Client: The target is Alpha fucosidase A-like C-terminal domain-containing protein, from Actinomycetes.

Target sequence: MLLQSHLGTIDVLPALPGAWEDGSVDGLKARGAFTVGATWRAGDPTEIRLTSAKGGKAVLRHEAFRGEVRVYRDNGRPAGFSTDGDALRLPTRAGVTYRIVPQG

Starting antibody Fv: VH: QVQLQQSGPRLVRPSQTLSLTCAISGDSISSAGVVWSWIRQSPSRGLEWLGNTSLYYPWKDDYAVSVKSRITVNPDTSRNQFTLQLNSVTPEDTALYYCARLAASDDRDDAAFDYWGQGTLVTVSS VL: QSALTQPASVSGSPGQSITISCTGTSSDVGNLNGLSWYQQHPDKAPKVLLYEVSKRLSGVSSRFSGSKSGNTASLTISGLQAEDQADYHCSSDGKSNSEVFGGGTKLTVL

Predicted structure:
Amino acid sequence: MLLQSHLGTIDVLPALPGAWEDGSVDGLKARGAFTVGATWRAGDPTEIRLTSAKGGKAVLRHEAFRGEVRVYRDNGRPAGFSTDGDALRLPTRAGVTYRIVPQG
Amino acid sequence: QVQLQQSGPRLVRPSQTLSLTCAISGDSISSAGVVWSWIRQSPSRGLEWLGNTSLYYPWKDDYAVSVKSRITVNPDTSRNQFTLQLNSVTPEDTALYYCARLAASDDRDDAAFDYWGQGTLVTVSS
Amino acid sequence: QSALTQPASVSGSPGQSITISCTGTSSDVGNLNGLSWYQQHPDKAPKVLLYEVSKRLSGVSSRFSGSKSGNTASLTISGLQAEDQADYHCSSDGKSNSEVFGGGTKLTVL
């Protein structure tokens, strides 16, 4: 299970075993007109991509968000976010893709 | 308190390389959520963004179209500073050069230049 | 020539309100939702006042406000004071250049 979206949150890689190999996925649809992609290595996400079709706040969850995270827009500008435990809250602009980069 | 301290020569001859340094105090060049930039200002063109550097994939090295063939912006993590190199300068590169921090806050989806260096007036002439 | 157009100068008397416009004039500058405003006094670096059109940075007077209609953003300074005399610059992201600045507006307090 690579993406799960319910109760206003987007669970990223919720069932990825820790020993699962490297991989990537794109085009996963989530509530709020978000499209999500992820790249992982040795079970850990190295980049999460979120495209916002209509804007609004996105809330994503993964254990990696308990650590240091960086977020950029597709043009390289820093984007604002906040974290609370394993939840990352990201205000989004319509038509913009965000890259969420856990720092491991 | 974040401070950006610039250094570099004030006179450069045509065809040479303009090199400037921006030293960072009160913050780390490796800080999350920031991108480090060079901007210049002239009477004829006003404020003109030149380029960014970031230590983090994939948005290292983003440069203005007008200068992308001649510019390099390099981080130096060991000295907590970053540099501008602009090759093959002409008198049209005469300007006041600023380094600046492009940063976002947690309540917005975008960023602004919140800290600026003191400015370095660079004259390009024979 | 910038993709963001500002008037070259505006003026007002103490206590009045003035508005400085910033209009997107090319396809390289989108809907301006990320537009910022900077104040620059003589011989000083610019200082950010507003970001995302209308959001003030901490410590910026509520006399400074921002709005947008269509492809034009506006900075309004109410209760004009002598120290407001400065240059004002707008900026936004673009497709070709990641950052685009307007040409600047000189505000004179009469």

Consultant: All the structures and binding changes here are computed predictions, not experimental observations.

Client: Numbering each chain sequentially and leaving target residues unprefixed, what does H:V34F do in CDR-H1?

Consultant: It is predicted to weaken binding greatly. H:Val34 only grazes the target's Pro78, and the variant cannot be placed reliably. An aromatic ring may need more room than this site offers.

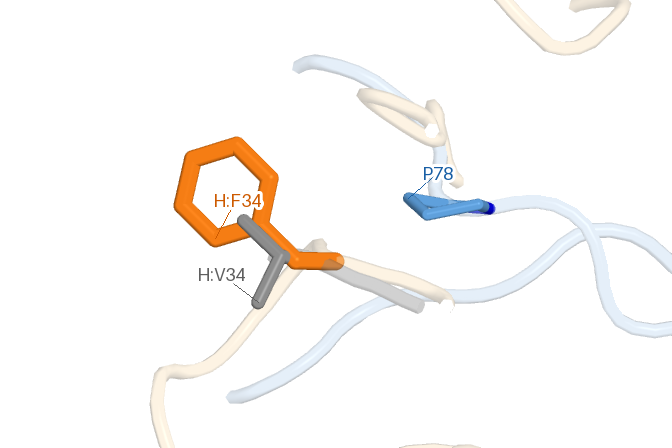
H:V34F near Pro78, overlaid on the reference pose, with the old side chain gray, the new one orange and target residues blue. Throughout, dashed lines are the polar contacts of just the one model drawn; the text counts only contacts that most of the models share.

Client: What about H:A104L in CDR-H3?

Consultant: Predicted affinity is far lower than for the start, which remains our reference. The methyl of H:Ala104 rests against Pro78 and Ala79. Leucine yields no dependable complex, perhaps because it overfills that space.

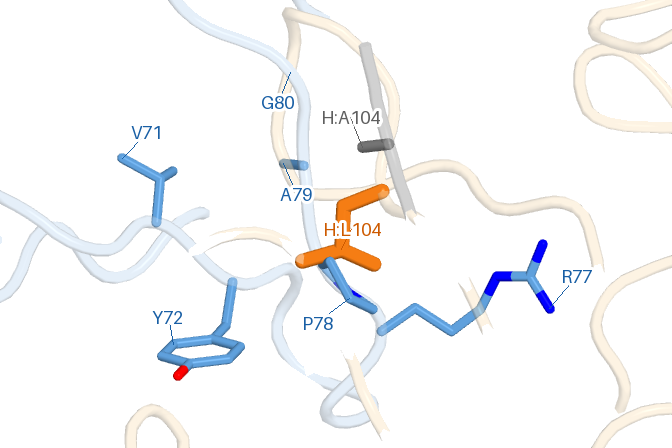
H:A104L on the reference pose, with Pro78, Ala79 and neighboring target residues.

Client: And H:A111V, in the same loop?

Consultant: It ranks far lower. H:Ala111 lies against Pro78 while its backbone hydrogen-bonds to Arg77. The variant's binding geometry is uncertain, but a branched side chain could prevent that close approach.

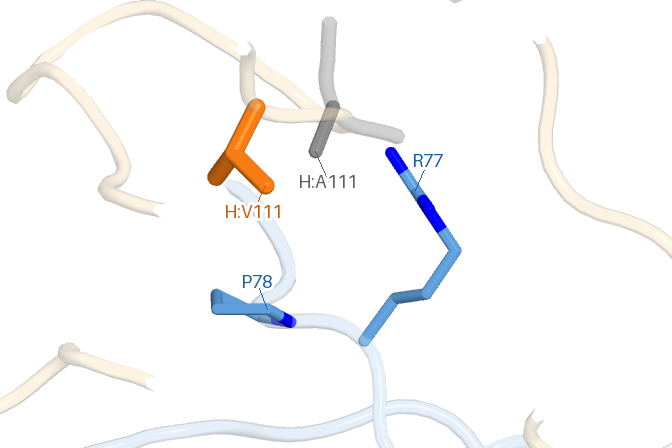
H:A111V beside the target's Arg77 and Pro78.

Client: How does H:R108P fare?

Consultant: Predicted affinity decreases sharply. H:Arg108 in CDR-H3 makes a backbone-to-backbone hydrogen bond with Gly80. Proline lacks an amide hydrogen and restricts the backbone, so it may disrupt this pairing, although there is no trustworthy pose to confirm it.

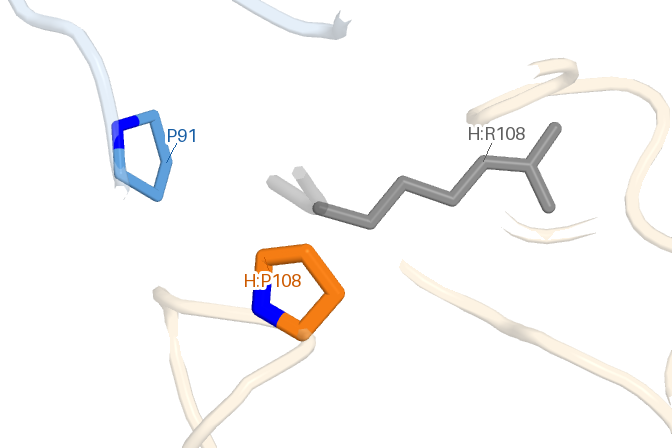
H:R108P with the target's Pro91.

Client: What happens with H:A104V?

Consultant: It badly underperforms in silico, without a convincing bound structure. Valine is smaller than leucine, yet both do poorly, suggesting that the space against Pro78 and Ala79 takes little more than a methyl.

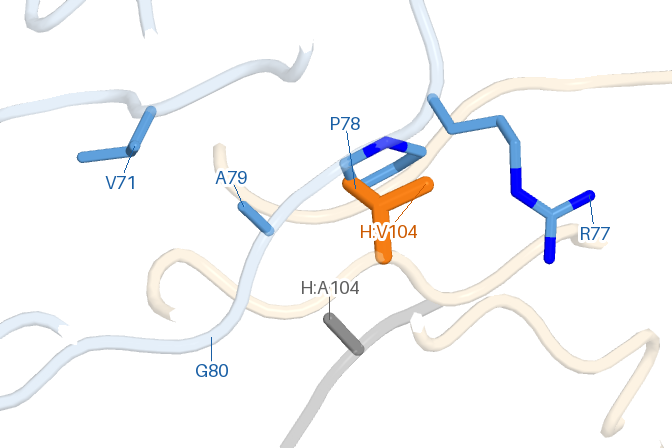
H:A104V on the reference pose, near Pro78, Ala79 and Gly80.

Client: And H:S31W in CDR-H1?

Consultant: This substitution is predicted to weaken binding. H:Ser31 hydrogen-bonds to Arg70 through its backbone. Tryptophan's placement is unresolved, but its bulk may make that bond harder to form.

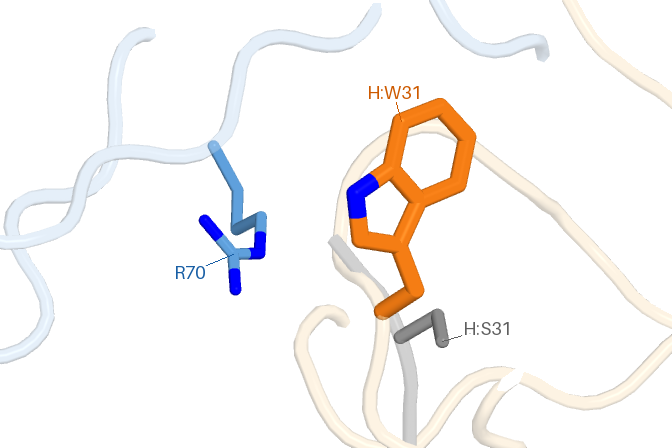
H:S31W next to the target's Arg70.

Client: What does H:S105I do in CDR-H3?

Consultant: Predicted affinity increases, and this variant becomes the reference. Serine brushes Gly80 and Phe81, whereas isoleucine has no persistent target contact. Elsewhere, the backbone of L:Gly34 gains a hydrogen bond to Arg77, while H:Pro58 leaves Arg99 and L:Asn33 leaves Arg93. The benefit may be indirect, through the loop's shape.

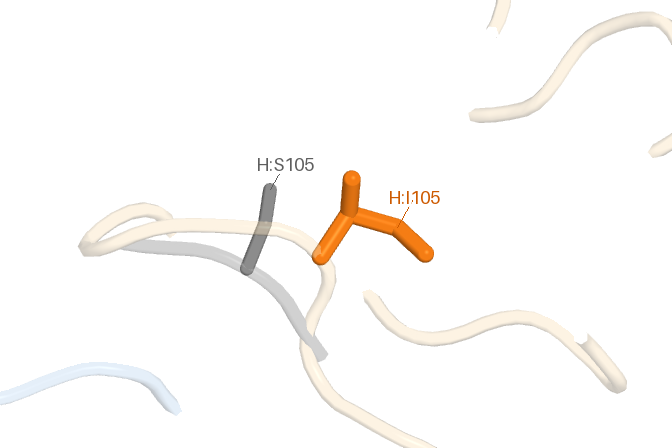
H:S105I with the earlier binder laid onto the new pose and no target residue close enough to draw.

Client: With that carried forward, what about H:G33Y?

Consultant: It ranks far below the reference. H:Gly33 in CDR-H1 just reaches Pro78, and the tyrosine variant has no reliable pose. The loop may need glycine's small size or its backbone freedom.

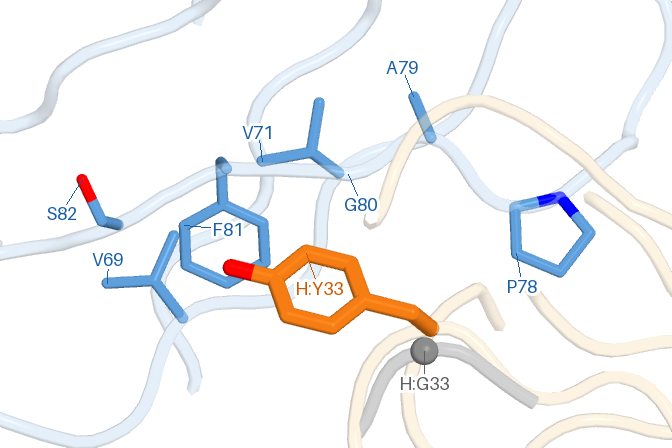
H:G33Y on the reference pose, with target residues including Val71, Pro78 and Phe81.

Client: How about H:A111W?

Consultant: Binding is predicted to weaken substantially. Alanine nestles against Pro78, while tryptophan leaves the complex ill-defined. Together with the valine trial, this suggests a tight size limit.

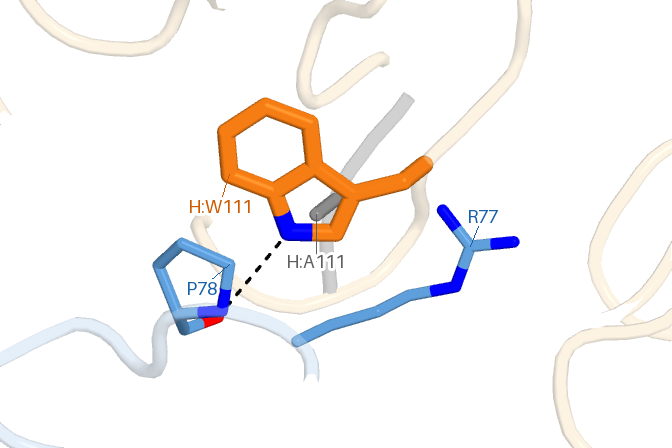
H:A111W alongside the target's Arg77 and Pro78.

Client: What comes of H:W59Q in CDR-H2?

Consultant: Predicted affinity is about the same, so the reference stays. Tryptophan contacts Tyr72, Gly76 and Arg99; glutamine holds none of them, and the L:Gly34 bond to Arg77 also goes. New contacts may compensate: H:Val35 meets Tyr72, H:Tyr57 meets Arg99, and L:Ser98 hydrogen-bonds to the Asn75 backbone.

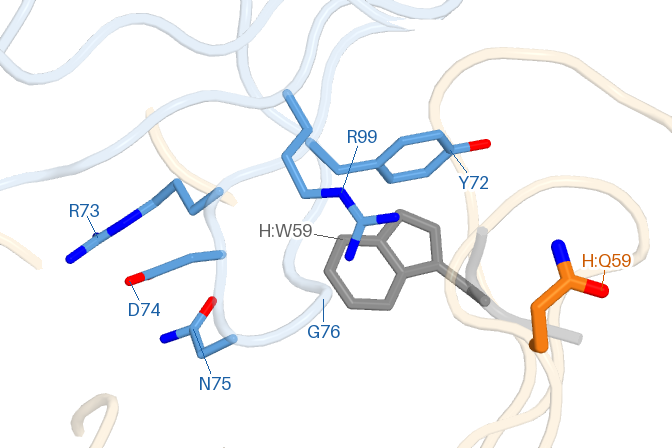
H:W59Q with target residues including Tyr72, Gly76 and Arg99.

Client: And H:S31G?

Consultant: It ranks about level and is not kept. The backbone hydrogen bond to Arg70 fades to a glancing contact. That bond appears dispensable, so tryptophan's earlier penalty more likely reflects bulk.

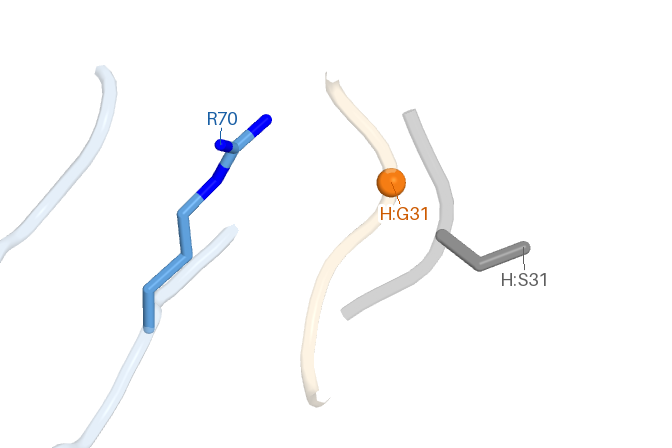
H:S31G near the target's Arg70.

Client: In CDR-L3, what does L:E99R do?

Consultant: Predicted affinity is much lower. L:Glu99 forms a salt bridge with Arg77. The variant cannot be positioned with confidence, but reversing the charge would plausibly replace attraction with repulsion between two arginines.

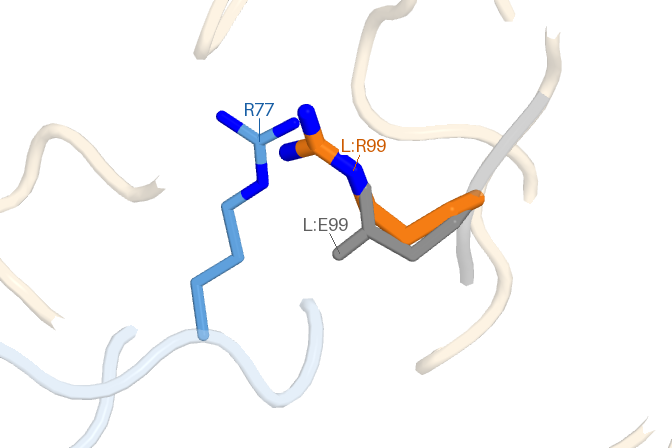
L:E99R on the reference pose beside Arg77.

Client: What about H:S30Q in CDR-H1?

Consultant: It outperforms the reference in silico and replaces it. Both residues hydrogen-bond to Arg70 through the backbone, so the local contact does not explain the gain. Elsewhere, H:Lys60 settles against Asn75 and L:Asp93 gains a salt bridge with the target's Arg93. Meanwhile, H:Trp59 loses Tyr72 and Gly76, and H:Asp110 loses its bridge with Arg73.

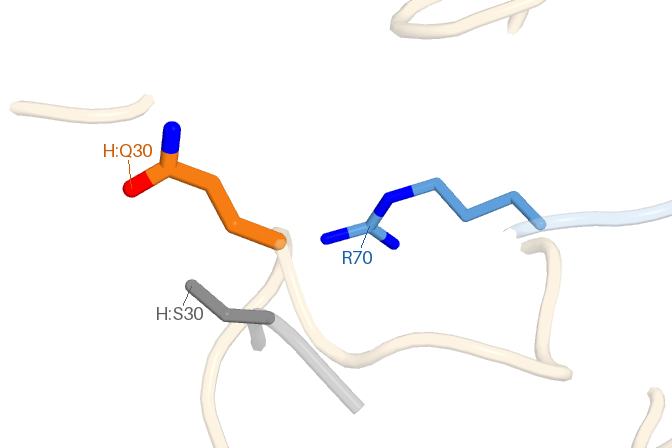
H:S30Q with the target's Arg70.

Client: On that background, how does H:D106K do?

Consultant: It is predicted to strengthen binding and is carried forward. This CDR-H3 aspartate skims Phe81, and lysine skims both Phe81 and Ser82. Such faint contacts leave the gain unexplained, though changing a charge in this aspartate-rich loop might alter its conformation.

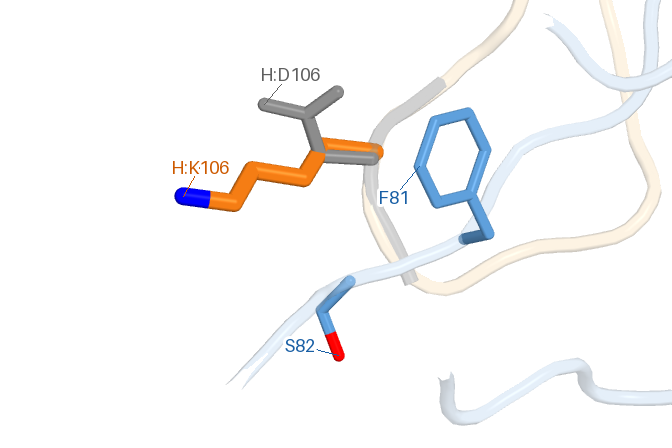
H:D106K near the target's Phe81 and Ser82.

Client: What happens with L:E99N?

Consultant: Predicted affinity is essentially unchanged, and glutamate stays. Asparagine hydrogen-bonds to Arg77 in place of the salt bridge and packing. L:Ser98 shifts from Asn75 to Arg77, H:Val35 gains Tyr72, and H:Lys60 loses Asn75. A neutral polar partner for Arg77 thus seems acceptable where a positive one is not.

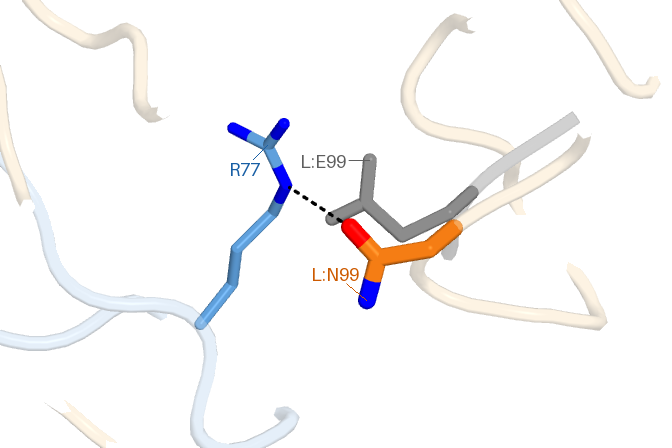
L:E99N beside the target's Arg77.

Client: And H:Y57K in CDR-H2?

Consultant: The two rank about equally, so the reference holds. Tyrosine hardly reaches Tyr72, whereas lysine lies against it and hydrogen-bonds to the Gly76 backbone. H:Val35 gains Tyr72, H:Ala111 gains Pro78, and the L:Gly94 backbone bonds to Asn75. Losses may offset this: H:Lys60 and L:Ser98 release Asn75, and L:Glu99 stops packing against Arg77.

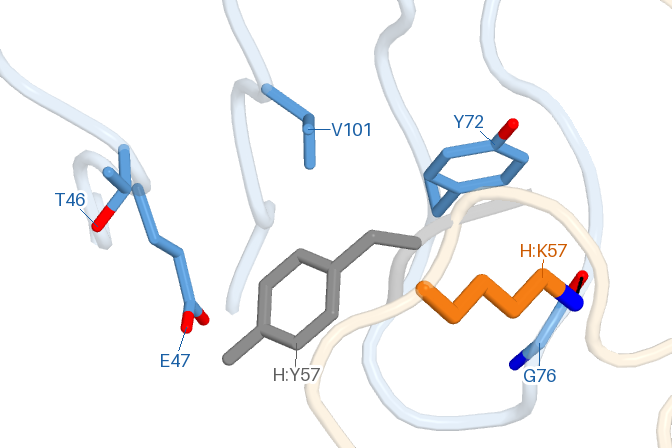
H:Y57K with target residues including Glu47, Tyr72 and Gly76.

Client: What does H:I105T do?

Consultant: Predicted affinity decreases steeply. Isoleucine now brushes Gly80, and threonine brushes Gly80 and Phe81. H:Trp59 regains Gly76, but H:Asp107 loses a hydrogen bond to Ser82 and H:Lys60 leaves Asn75. Since isoleucine outranks both serine and threonine, a larger nonpolar side chain may support the loop better than a small hydroxyl-bearing one.

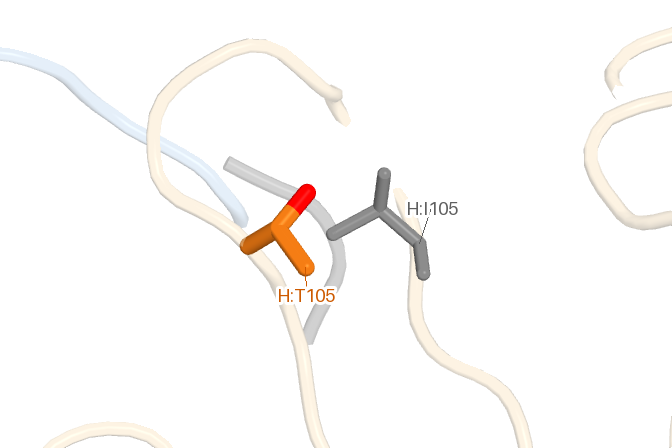
H:I105T, with no target residue near enough to show.

Client: Which design ranks highest overall?

Consultant: The one carrying H:S30Q+H:S105I+H:D106K. Its predicted affinity is far higher than the start's, and its interface is modelled with moderate confidence.

Its sequence is: VH: QVQLQQSGPRLVRPSQTLSLTCAISGDSIQSAGVVWSWIRQSPSRGLEWLGNTSLYYPWKDDYAVSVKSRITVNPDTSRNQFTLQLNSVTPEDTALYYCARLAAIKDRDDAAFDYWGQGTLVTVSS VL: QSALTQPASVSGSPGQSITISCTGTSSDVGNLNGLSWYQQHPDKAPKVLLYEVSKRLSGVSSRFSGSKSGNTASLTISGLQAEDQADYHCSSDGKSNSEVFGGGTKLTVL

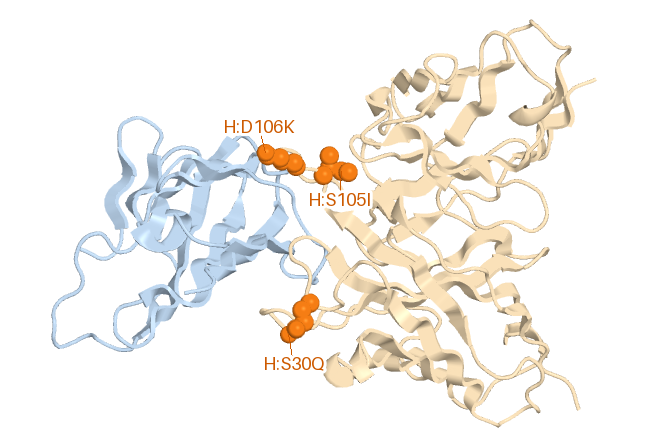
The whole final complex, with the target pale blue, the binder pale orange and side chains that differ from the start as orange spheres.

Client: So what does this target want from a binder?

Consultant: The predictions favor acidic side chains facing its arginine cluster. H:Asp109 and L:Asp93 pair with Arg73 and Arg93, while H:Asp110 and L:Glu99 pair with Arg77. At L:99, asparagine also serves, but arginine is strongly disfavored.

Around Pro78, they favor close nonpolar packing from H:Val35, H:Leu102 and H:Ala104, with no added bulk at H:Gly33, H:Val34, H:Ala104 or H:Ala111. Backbone hydrogen bonds join H:Asp107 and H:Arg108 to Phe81 and Gly80, and H:Gln30 and H:Ser31 to Arg70; proline at H:108 and tryptophan at H:31 are best avoided.

Finally, they favor glutamine at H:30, isoleucine at H:105 and lysine at H:106. These side chains have little direct contact with the target, which suggests that residues shaping the loops deserve attention alongside those that touch it.